Biochemist: The site centers on a phenylalanine presented by a helix of the target, the ABC-type transporter Mla MlaB component from Panacagrimonas. The binder is an antibody Fv.

Target sequence: MIEGELTFASVRDWLARADELASQDRVDLAKVSKVDSAGAAFLLELTRRAAKNGSRQVEFINASQALRGLLEFLQIDDALKLA

Starting Fv: VH: QVQLVQSGAEVKKPGSSVKVSCKASGGNLNNLKIGWVRQAPGQGLEWVGSVILSSGTTNYARKFQGRVTITADKSSNIAYMELTSLRFEDTAVYYCARQYNFPDSSTGKIDLVLLAVWGQGTTVTVSS VL: QSALTQPPSASGSPGQSVTISCTGTYNNIGGGNYVSWYQQHAGKVPKLMIFEDSRRLSGVPDRFSGSKSGNTASLTVSGLQAEDEADYYCSSWDNSLDGLVFGGGTKLTVL

Predicted starting complex, target first:
């Protein structure tokens, strides 16, 4: 569960949990309150870690329309599994 | 990538109206928002308003309220901007652009707005 | 008048640095809304350069940098080159106007 801000200000704290989050089949984004380009890059990092660990793929669920728009603007939406 | 192609140049008389089109193609067109920006000769950029193609939901700059109508045809992915009661000072290049609005859901405020992909512009000349 | 104030012109010689200011109010930049910067060469469409106050789009040279303090944003162009001659516009959302606002633009001249 990712909760609160997923931003430049918070991403270092989330990186401490990156391996735990990347080991999950699904990561729920419903409670993300704010996101910026650093937060978007963190989701890509989770995807990268899962691929290295047994060719796994994290599915991101409940992404807001704002987050989906940011991922598309950054041209990384196709690199993520979004449900 | 999303691409935006606008209708051709228009010459109009004062008091008439103009309708400029902006066709979106390619890329991911889901939840596409189109913003409209104008630029008079030798002047700066001025936001006119926006429309969400799928819902037709609009937002208009206060300056243009009452004279502008922005619409969308979801089936063809075309946005339209119509400006009525044209004046000489409406002579400008009118751009459409892919607009992104990113609200902070904890406050409800919009704190990031972008105009990423721009159309080629449509020159509207108001001349008697 | 304009919710964002920019100097109408700025200039520098090749290799110098130039800073363009953009001052808003508590309804936009001062309220914490992000600033974007657009570049427009003569006769061309505007191009987004900087977003989230300081983030460069892919392909934008790192000699372009953005910053923000209080209700003032700044665009700094270091190592000035001839092709940097263009108009530069800041933008931010305005909570009172419920709309996107631009600065008046700054014409950057390379001497």
């Amino acid at each position: 569960m990712i909760e609160g801000e997923l931003t430049f200000a918070s991403v270092r704290d989330w990186l401490a949990r990156a391996d735990e989050l990347a080991s999950q089949d699904r990561v729920d984004l419903a409670k993300v309150s704010k996101v910026d380009s650093a937060g978007a890059a963190f989701l890509l990092e989770l995807t990268r870690r899962a691929a290295k660990n047994g060719s796994r793929q994290v599915e991101f669920i409940n992404a807001s329309q704002a987050l989906r728009g940011l991922l598309e603007f950054l041209q990384i939406d196709d690199a993520l599994k979004l449900a | 990538q999303v691409q935006l192609v606008q209708s051709g140049a228009e010459v109009k008389k004062p008091g008439s109206s103009v309708k400029v089109s902006c066709k979106a193609s390619g890329g991911n067109l889901n939840n596409l928002k189109i913003g409209w920006v104008r630029q008079a000769p030798g002047q700066g950029l001025e936001w006119v308003g926006s429309v969400i193609l799928s819902s037709g939901t609009t937002n208009y700059a206060r300056k243009f309220q009452g004279r502008v109508t922005i619409t969308a045809d979801k089936s063809s992915n075309i946005a339209y901007m119509e400006l009525t009661s044209l004046r000489f000072e409406d002579t400008a290049v009118y751009y459409c652009a892919r607009q992104y609005n990113f609200p902070d859901s904890s406050t409800g405020k919009i704190d990031l707005v972008l105009l990423a992909v721009w159309g080629q512009g449509t020159t509207v000349t108001v001349s008697s | 008048q304009s919710a964002l104030t920019q100097p109408p012109s700025a200039s520098g010689s090749p290799g110098q640095s130039v800073t363009i200011s953009c001052t808003g109010t508590y309804n936009n930049i001062g309220g914490g809304n992000y600033v974007s910067w657009y570049q427009q060469h003569a006769g061309k469409v505007p191009k987004l350069m900087i977003f989230e106050d300081s983030r460069r789009l892919s392909g934008v040279p790192d000699r372009f940098s953005g910053s923000k303090s209080g209700n003032t944003a700044s665009l700094t162009v270091s190592g000035l080159q001839a092709e940097d001659e263009a108009d530069y516009y800041c933008s931010s959302w305005d909570n009172s106007l419920d709309g996107l606002v631009f600065g008046g633009g700054t014409k950057l001249t390379v001497l």

Numbering is sequential along each chain. HC and LC mark the antibody's heavy and light chains, and unmarked residues are the target's. What surrounds that phenylalanine?

Structural biologist: Phe73 is enclosed by HC Tyr100, Leu114 and Ala116 and LC Leu48, Phe51 and Leu57. Nearby, HC Arg98 pairs with Glu72, and HC Asp111 with Lys34. All these structures, and every gain or loss in binding, are computed and have no measurement behind them. Each candidate is compared with the incumbent, the best design so far.

Biochemist: What happens with HC arginine 98 to glycine plus LC arginine 55 to tryptophan?

Structural biologist: It comes out behind in the prediction, with no reliable pose. Glycine cannot keep the salt bridge to Glu72, and tryptophan adds bulk where LC Arg55 meets Phe8. Either could be responsible.

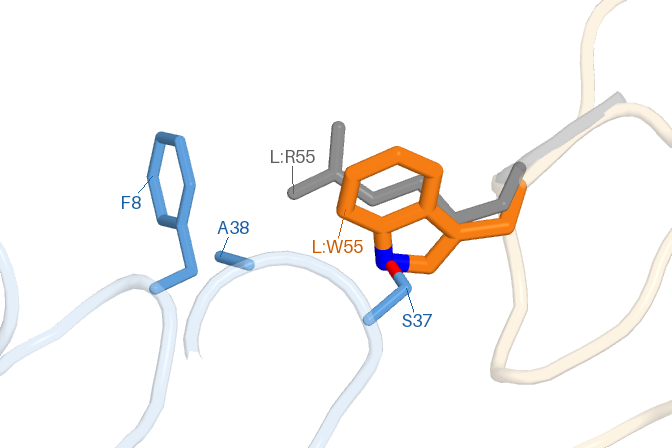
LC arginine 55 to tryptophan, overlaid on the earlier pose near Phe8, Ser37 and Ala38, with the old side chain gray, the new orange and target residues blue. The close-ups each come from a single predicted structure, whose polar contacts are dashed; a bond that most other predictions lack is treated as absent in the text.

Biochemist: And HC asparagine 28 to arginine, HC leucine 114 to isoleucine and LC leucine 57 to phenylalanine?

Structural biologist: The prediction is level, so the incumbent stays. HC Arg28 still touches Glu72 and adds salt bridges to Asp77 and Asp78, both hydrophobic replacements stay against Phe73, and LC Phe51 loses Ser37. Extra charge pairs bring no net gain here.

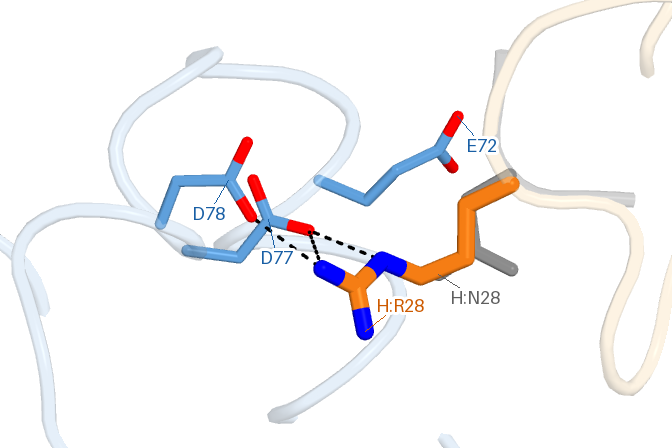
HC asparagine 28 to arginine, with Glu72, Asp77 and Asp78.

Biochemist: What about HC asparagine 31 to aspartate, HC phenylalanine 102 to leucine and LC arginine 55 to tyrosine?

Structural biologist: That set is computed to be unfavorable. It disturbs a hydrogen bond partner of Gln65, the ring covering Ala66, Gly69 and Leu70, and the neighbor of Phe8. The pose is too uncertain to assign blame.

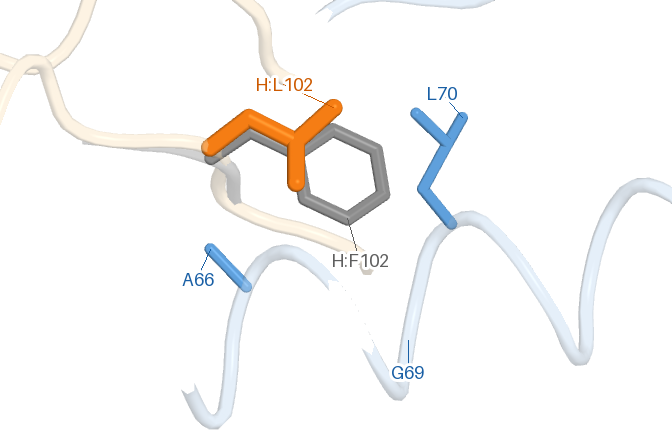
HC phenylalanine 102 to leucine, with Ala66, Gly69 and Leu70.

Biochemist: Suppose HC phenylalanine 102 to leucine comes with LC leucine 57 to arginine.

Structural biologist: This candidate comes out ahead in the prediction and becomes the incumbent. In CDR-H3, HC Leu102 loses Gly69 but keeps Ala66 and Leu70, and HC Pro103 joins it against Ala66. LC Arg57 only grazes Phe73, and LC Phe51 loses Ser37. Leucine seems greasy enough for that patch, though neither edit can claim the gain alone.

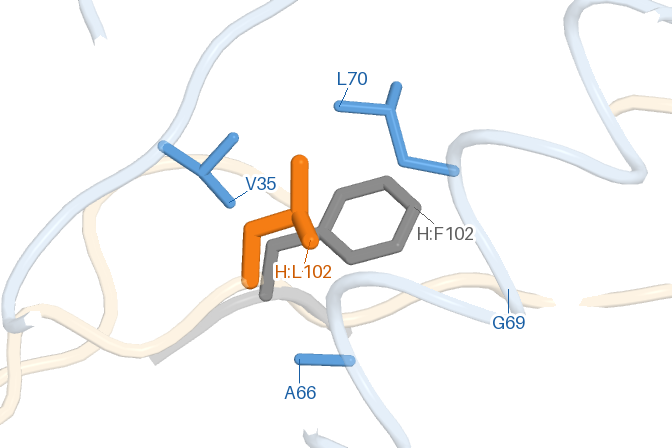
HC phenylalanine 102 to leucine, with Val35, Ala66, Gly69 and Leu70.

Biochemist: How about HC serine 106 to threonine, LC tyrosine 34 to asparagine and LC phenylalanine 51 to tyrosine?

Structural biologist: The prediction puts it behind, without a dependable pose. The first two positions only brush Ser33 and Asp36, whereas LC Phe51, in the framework, lies against Phe73 and Leu74. Burying a hydroxyl there may be costly, but that edit isn't isolated.

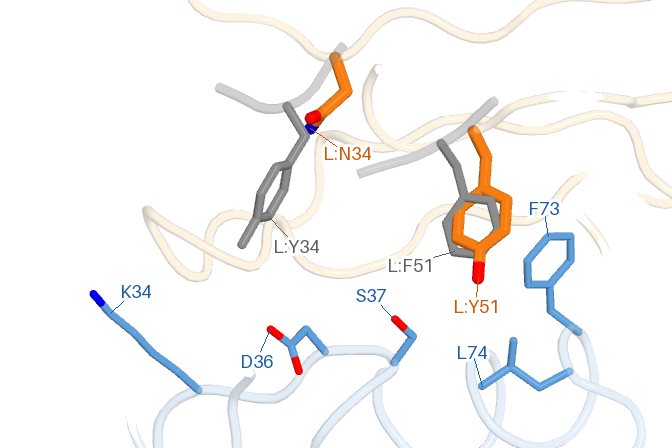
LC phenylalanine 51 to tyrosine and LC tyrosine 34 to asparagine, with Lys34, Asp36, Ser37, Phe73 and Leu74.

Biochemist: And LC arginine 57 to phenylalanine by itself?

Structural biologist: It is computed to be strongly unfavorable, and no trustworthy pose emerges. The arginine hardly reaches Phe73, and phenylalanine is tolerated here in an earlier combination, so contacts don't explain the drop.

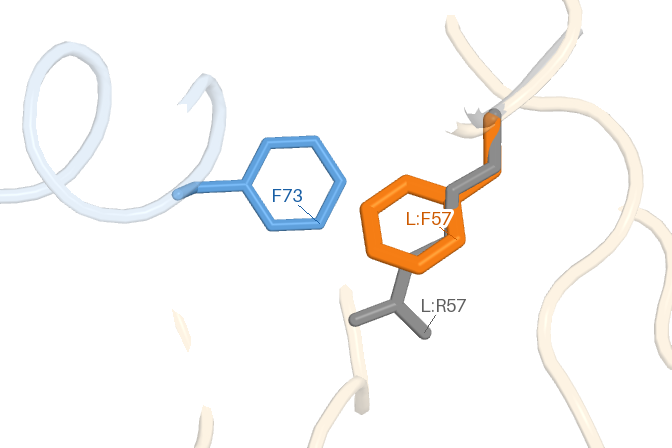
LC arginine 57 to phenylalanine, with Phe73.

Biochemist: Take three CDR-H3 edits: HC arginine 98 to histidine, tyrosine 100 to leucine and aspartate 111 to tryptophan.

Structural biologist: The prediction is about even, and the incumbent stays, but the antibody sits differently. The salt bridges to Glu72 and Lys34 vanish. HC His98 hydrogen bonds to Ser37 and meets Phe73 and Leu74. HC Leu100 trades Gly69 and Phe73 for Ser37, Ala41 and Leu74, while HC Trp111 rests against Glu45. I infer that the original trio helps set the orientation.

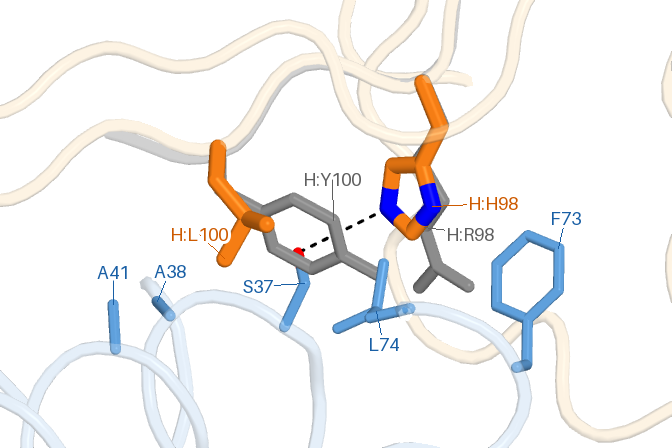
HC tyrosine 100 to leucine and HC arginine 98 to histidine, with the old binder overlaid on the new pose near Ser37, Ala41, Phe73 and Leu74.

Biochemist: What does LC arginine 57 to glutamine do?

Structural biologist: It falls behind in the prediction, leaving the pose unsettled. A positive charge disappears, but the arginine's faint contact with Phe73 offers no clear explanation.

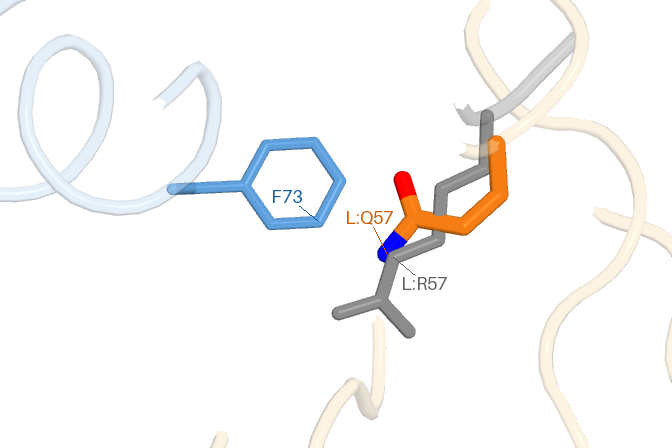
LC arginine 57 to glutamine, with Phe73.

Biochemist: And HC leucine 102 to phenylalanine, LC arginine 55 to lysine and LC arginine 57 to proline?

Structural biologist: Together they come out far behind in the prediction, with no credible pose. The ring returns to the position facing Ala66 and Leu70, and CDR-L2 loses two arginines that only skim the target. Proline might strain that loop, but the cause is unresolved.

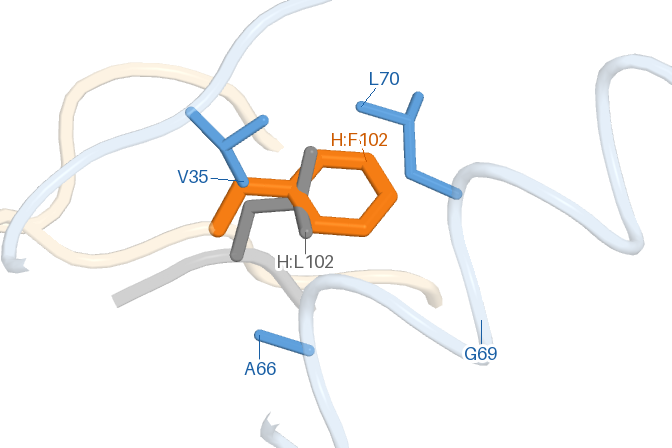
HC leucine 102 to phenylalanine, with Val35, Ala66, Gly69 and Leu70.

Biochemist: What about HC asparagine 101 to aspartate?

Structural biologist: That edit is computed to be favorable and is carried forward. Either side chain just brushes Ala66, but neighboring HC Tyr100 gains contact with Glu72. The benefit may be indirect, through the shape of CDR-H3.

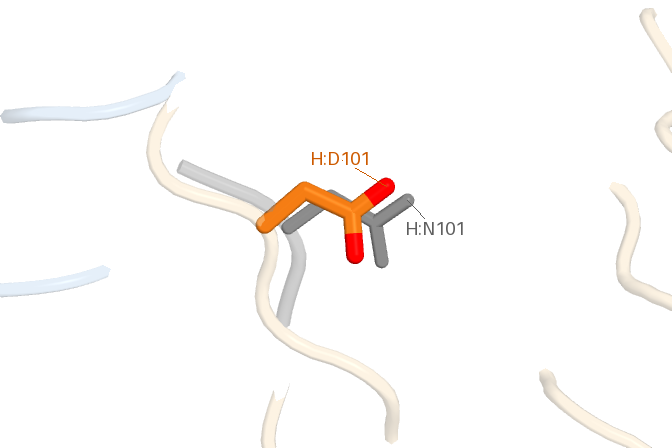
HC asparagine 101 to aspartate, with no target residue close enough to draw.

Biochemist: Then HC lysine 33 to tyrosine, leucine 102 to phenylalanine and serine 105 to asparagine?

Structural biologist: Ahead in the prediction, so all three join the incumbent. HC Tyr33, in CDR-H1, lightly reaches Gln65, where lysine has no steady contact. HC Phe102 covers Ala66 and Leu70, as leucine does. HC Asn105 keeps the backbone-to-backbone hydrogen bond with Ser33, losing a second bond but resting against that residue. HC Gln1 also gains a hydrogen bond to Gln75. The credit can't be divided.

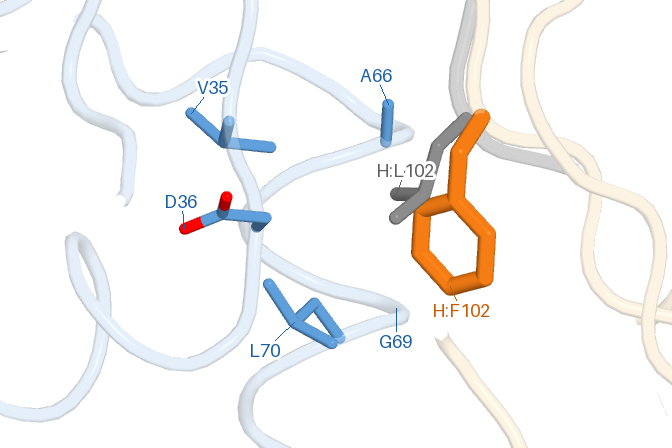
HC leucine 102 to phenylalanine, with Val35, Asp36, Ala66, Gly69 and Leu70.

Biochemist: How do HC leucine 112 to tyrosine, LC arginine 55 to lysine and LC arginine 57 to glutamine fare?

Structural biologist: They are computed to be favorable and are kept. HC position 112 has no steady target contact either way. LC Lys55 gives up arginine's hydrogen bond to Ser37, and LC Gln57 lies against Phe73, as arginine does in the incumbent. LC Tyr34 gains contact with Asp36, while HC Gln1 loses Gln75. These shifts don't obviously explain the gain. The same glutamine edit is unfavorable alone in an earlier background, so context apparently matters.

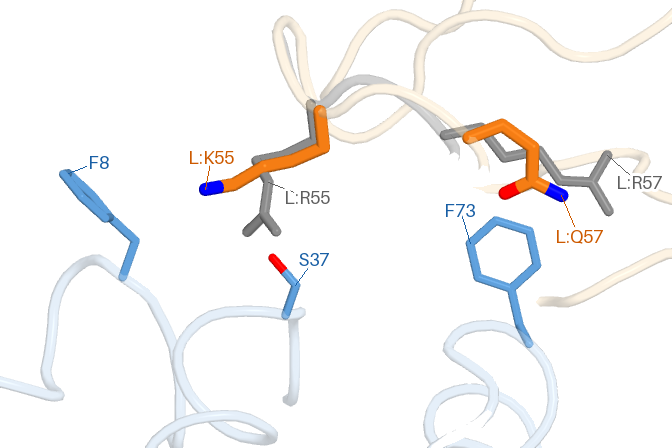
LC arginine 55 to lysine and LC arginine 57 to glutamine, with Phe8, Ser37 and Phe73.

Biochemist: And HC asparagine 31 to aspartate with LC lysine 55 to glutamine?

Structural biologist: The pair comes out ahead in the prediction and makes the new incumbent. HC Asp31 stays against Gln65 but loses asparagine's hydrogen bonds, and HC Tyr33 now leans on Gln65 and hydrogen bonds to it. LC Gln55 meets Phe8, where lysine only grazes Ser37. Either that handover at Gln65 or a neutral side chain beside Phe8 could help.

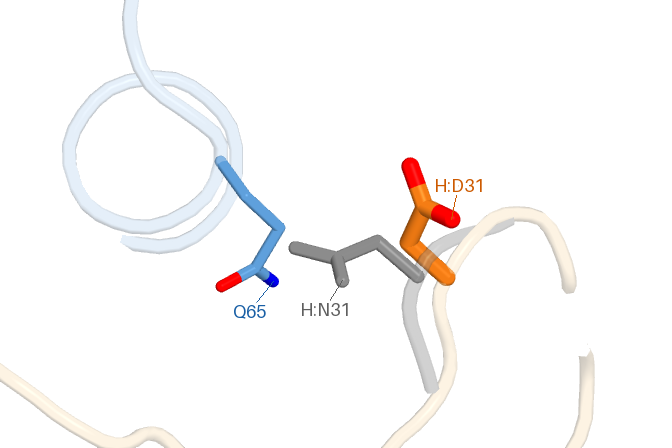
HC asparagine 31 to aspartate, with Gln65.

Biochemist: What of HC phenylalanine 102 to aspartate?

Structural biologist: It lands far behind in the prediction. The aspartate touches Val35 and abandons Ala66 and Leu70. Phenylalanine and leucine both cover that nonpolar patch, which probably cannot repay the cost of stripping water from a carboxylate.

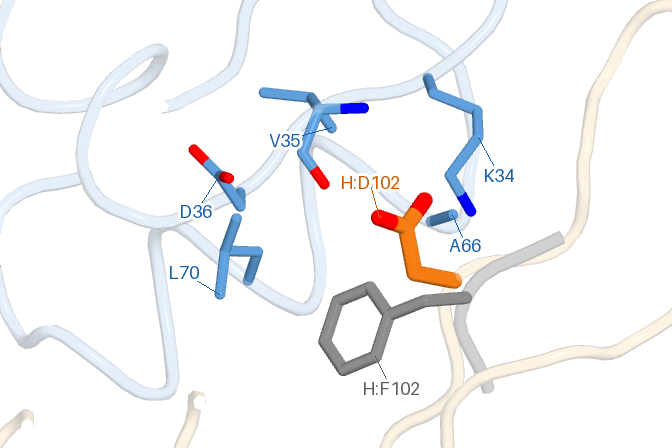
HC phenylalanine 102 to aspartate, with Lys34, Val35, Asp36, Ala66 and Leu70.

Biochemist: And HC tyrosine 33 to aspartate?

Structural biologist: That is computed to be strongly unfavorable, with the pose in doubt. Aspartate is probably too short to replace tyrosine's packing and hydrogen bond at Gln65, and it adds negative charge near HC Asp31.

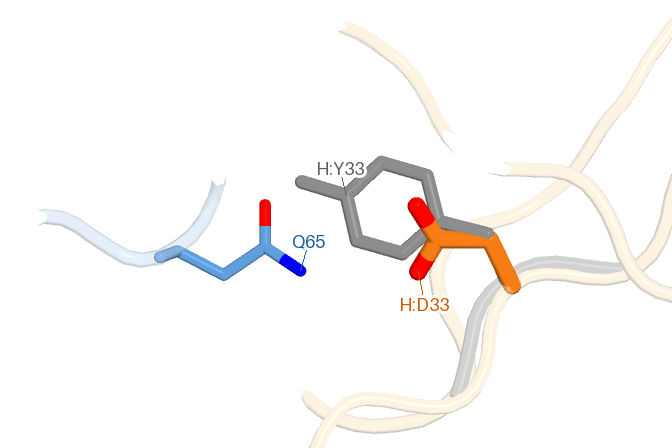
HC tyrosine 33 to aspartate, overlaid on the earlier pose beside Gln65.

Biochemist: What about LC glutamine 57 to proline?

Structural biologist: The prediction is essentially unchanged, so glutamine stays. Proline loses steady contact with Phe73, suggesting that this contact is dispensable in the present background.

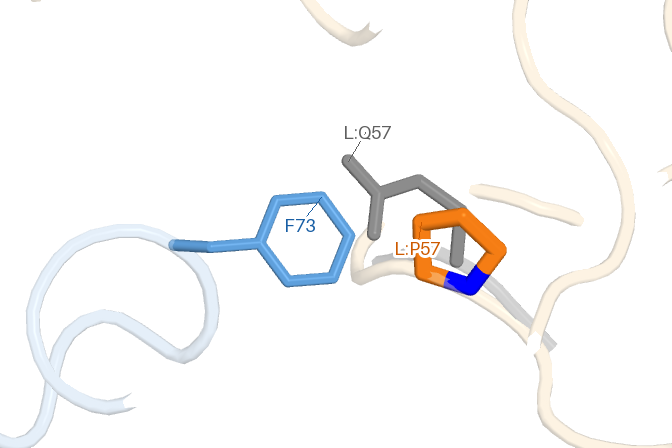
LC glutamine 57 to proline, with Phe73.

Biochemist: Which design is best overall?

Structural biologist: The incumbent, which comes out far ahead of the start in the prediction and has a confidently modelled interface. It carries HC Asp31, Tyr33, Asp101, Asn105 and Tyr112, plus LC Gln55 and Gln57.

Final Fv: VH: QVQLVQSGAEVKKPGSSVKVSCKASGGNLNDLYIGWVRQAPGQGLEWVGSVILSSGTTNYARKFQGRVTITADKSSNIAYMELTSLRFEDTAVYYCARQYDFPDNSTGKIDYVLLAVWGQGTTVTVSS VL: QSALTQPPSASGSPGQSVTISCTGTYNNIGGGNYVSWYQQHAGKVPKLMIFEDSQRQSGVPDRFSGSKSGNTASLTVSGLQAEDEADYYCSSWDNSLDGLVFGGGTKLTVL

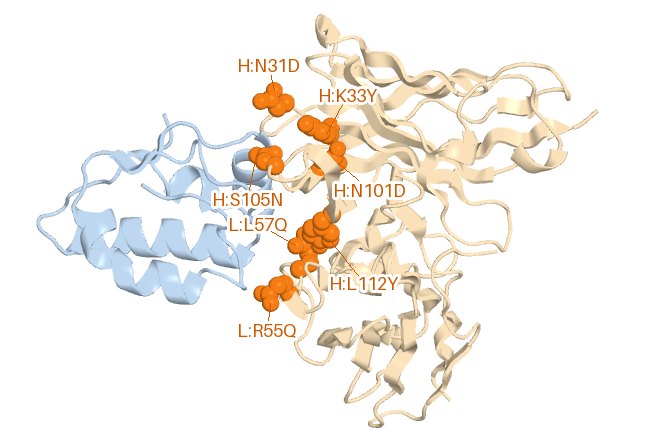
The whole final complex, target pale blue and binder pale orange, with side chains that differ from the start as orange spheres.

Biochemist: So what does this target want from a binder?

Structural biologist: The predictions favor a hydrophobic enclosure for Phe73, built from HC Tyr100, Leu114 and Ala116 and LC Leu48 and Phe51. They favor phenylalanine or leucine at HC 102 over Ala66 and Leu70, tyrosine at HC 33 reaching Gln65, and aspartate over asparagine at HC 101.

Around that core, the best model pairs HC Arg98 with Glu72 and HC Asp111 with Lys34, and hydrogen bonds LC Glu52 to Ser37, LC Tyr34 to Asp36 and the HC 105 backbone to Ser33, though none of these is tested in isolation.

The predictions argue against aspartate at HC 33 or 102. Bulky aromatics at LC 55 appear only in losing combinations, and LC 57 depends on its surroundings, so an edit there needs judging afresh in each background.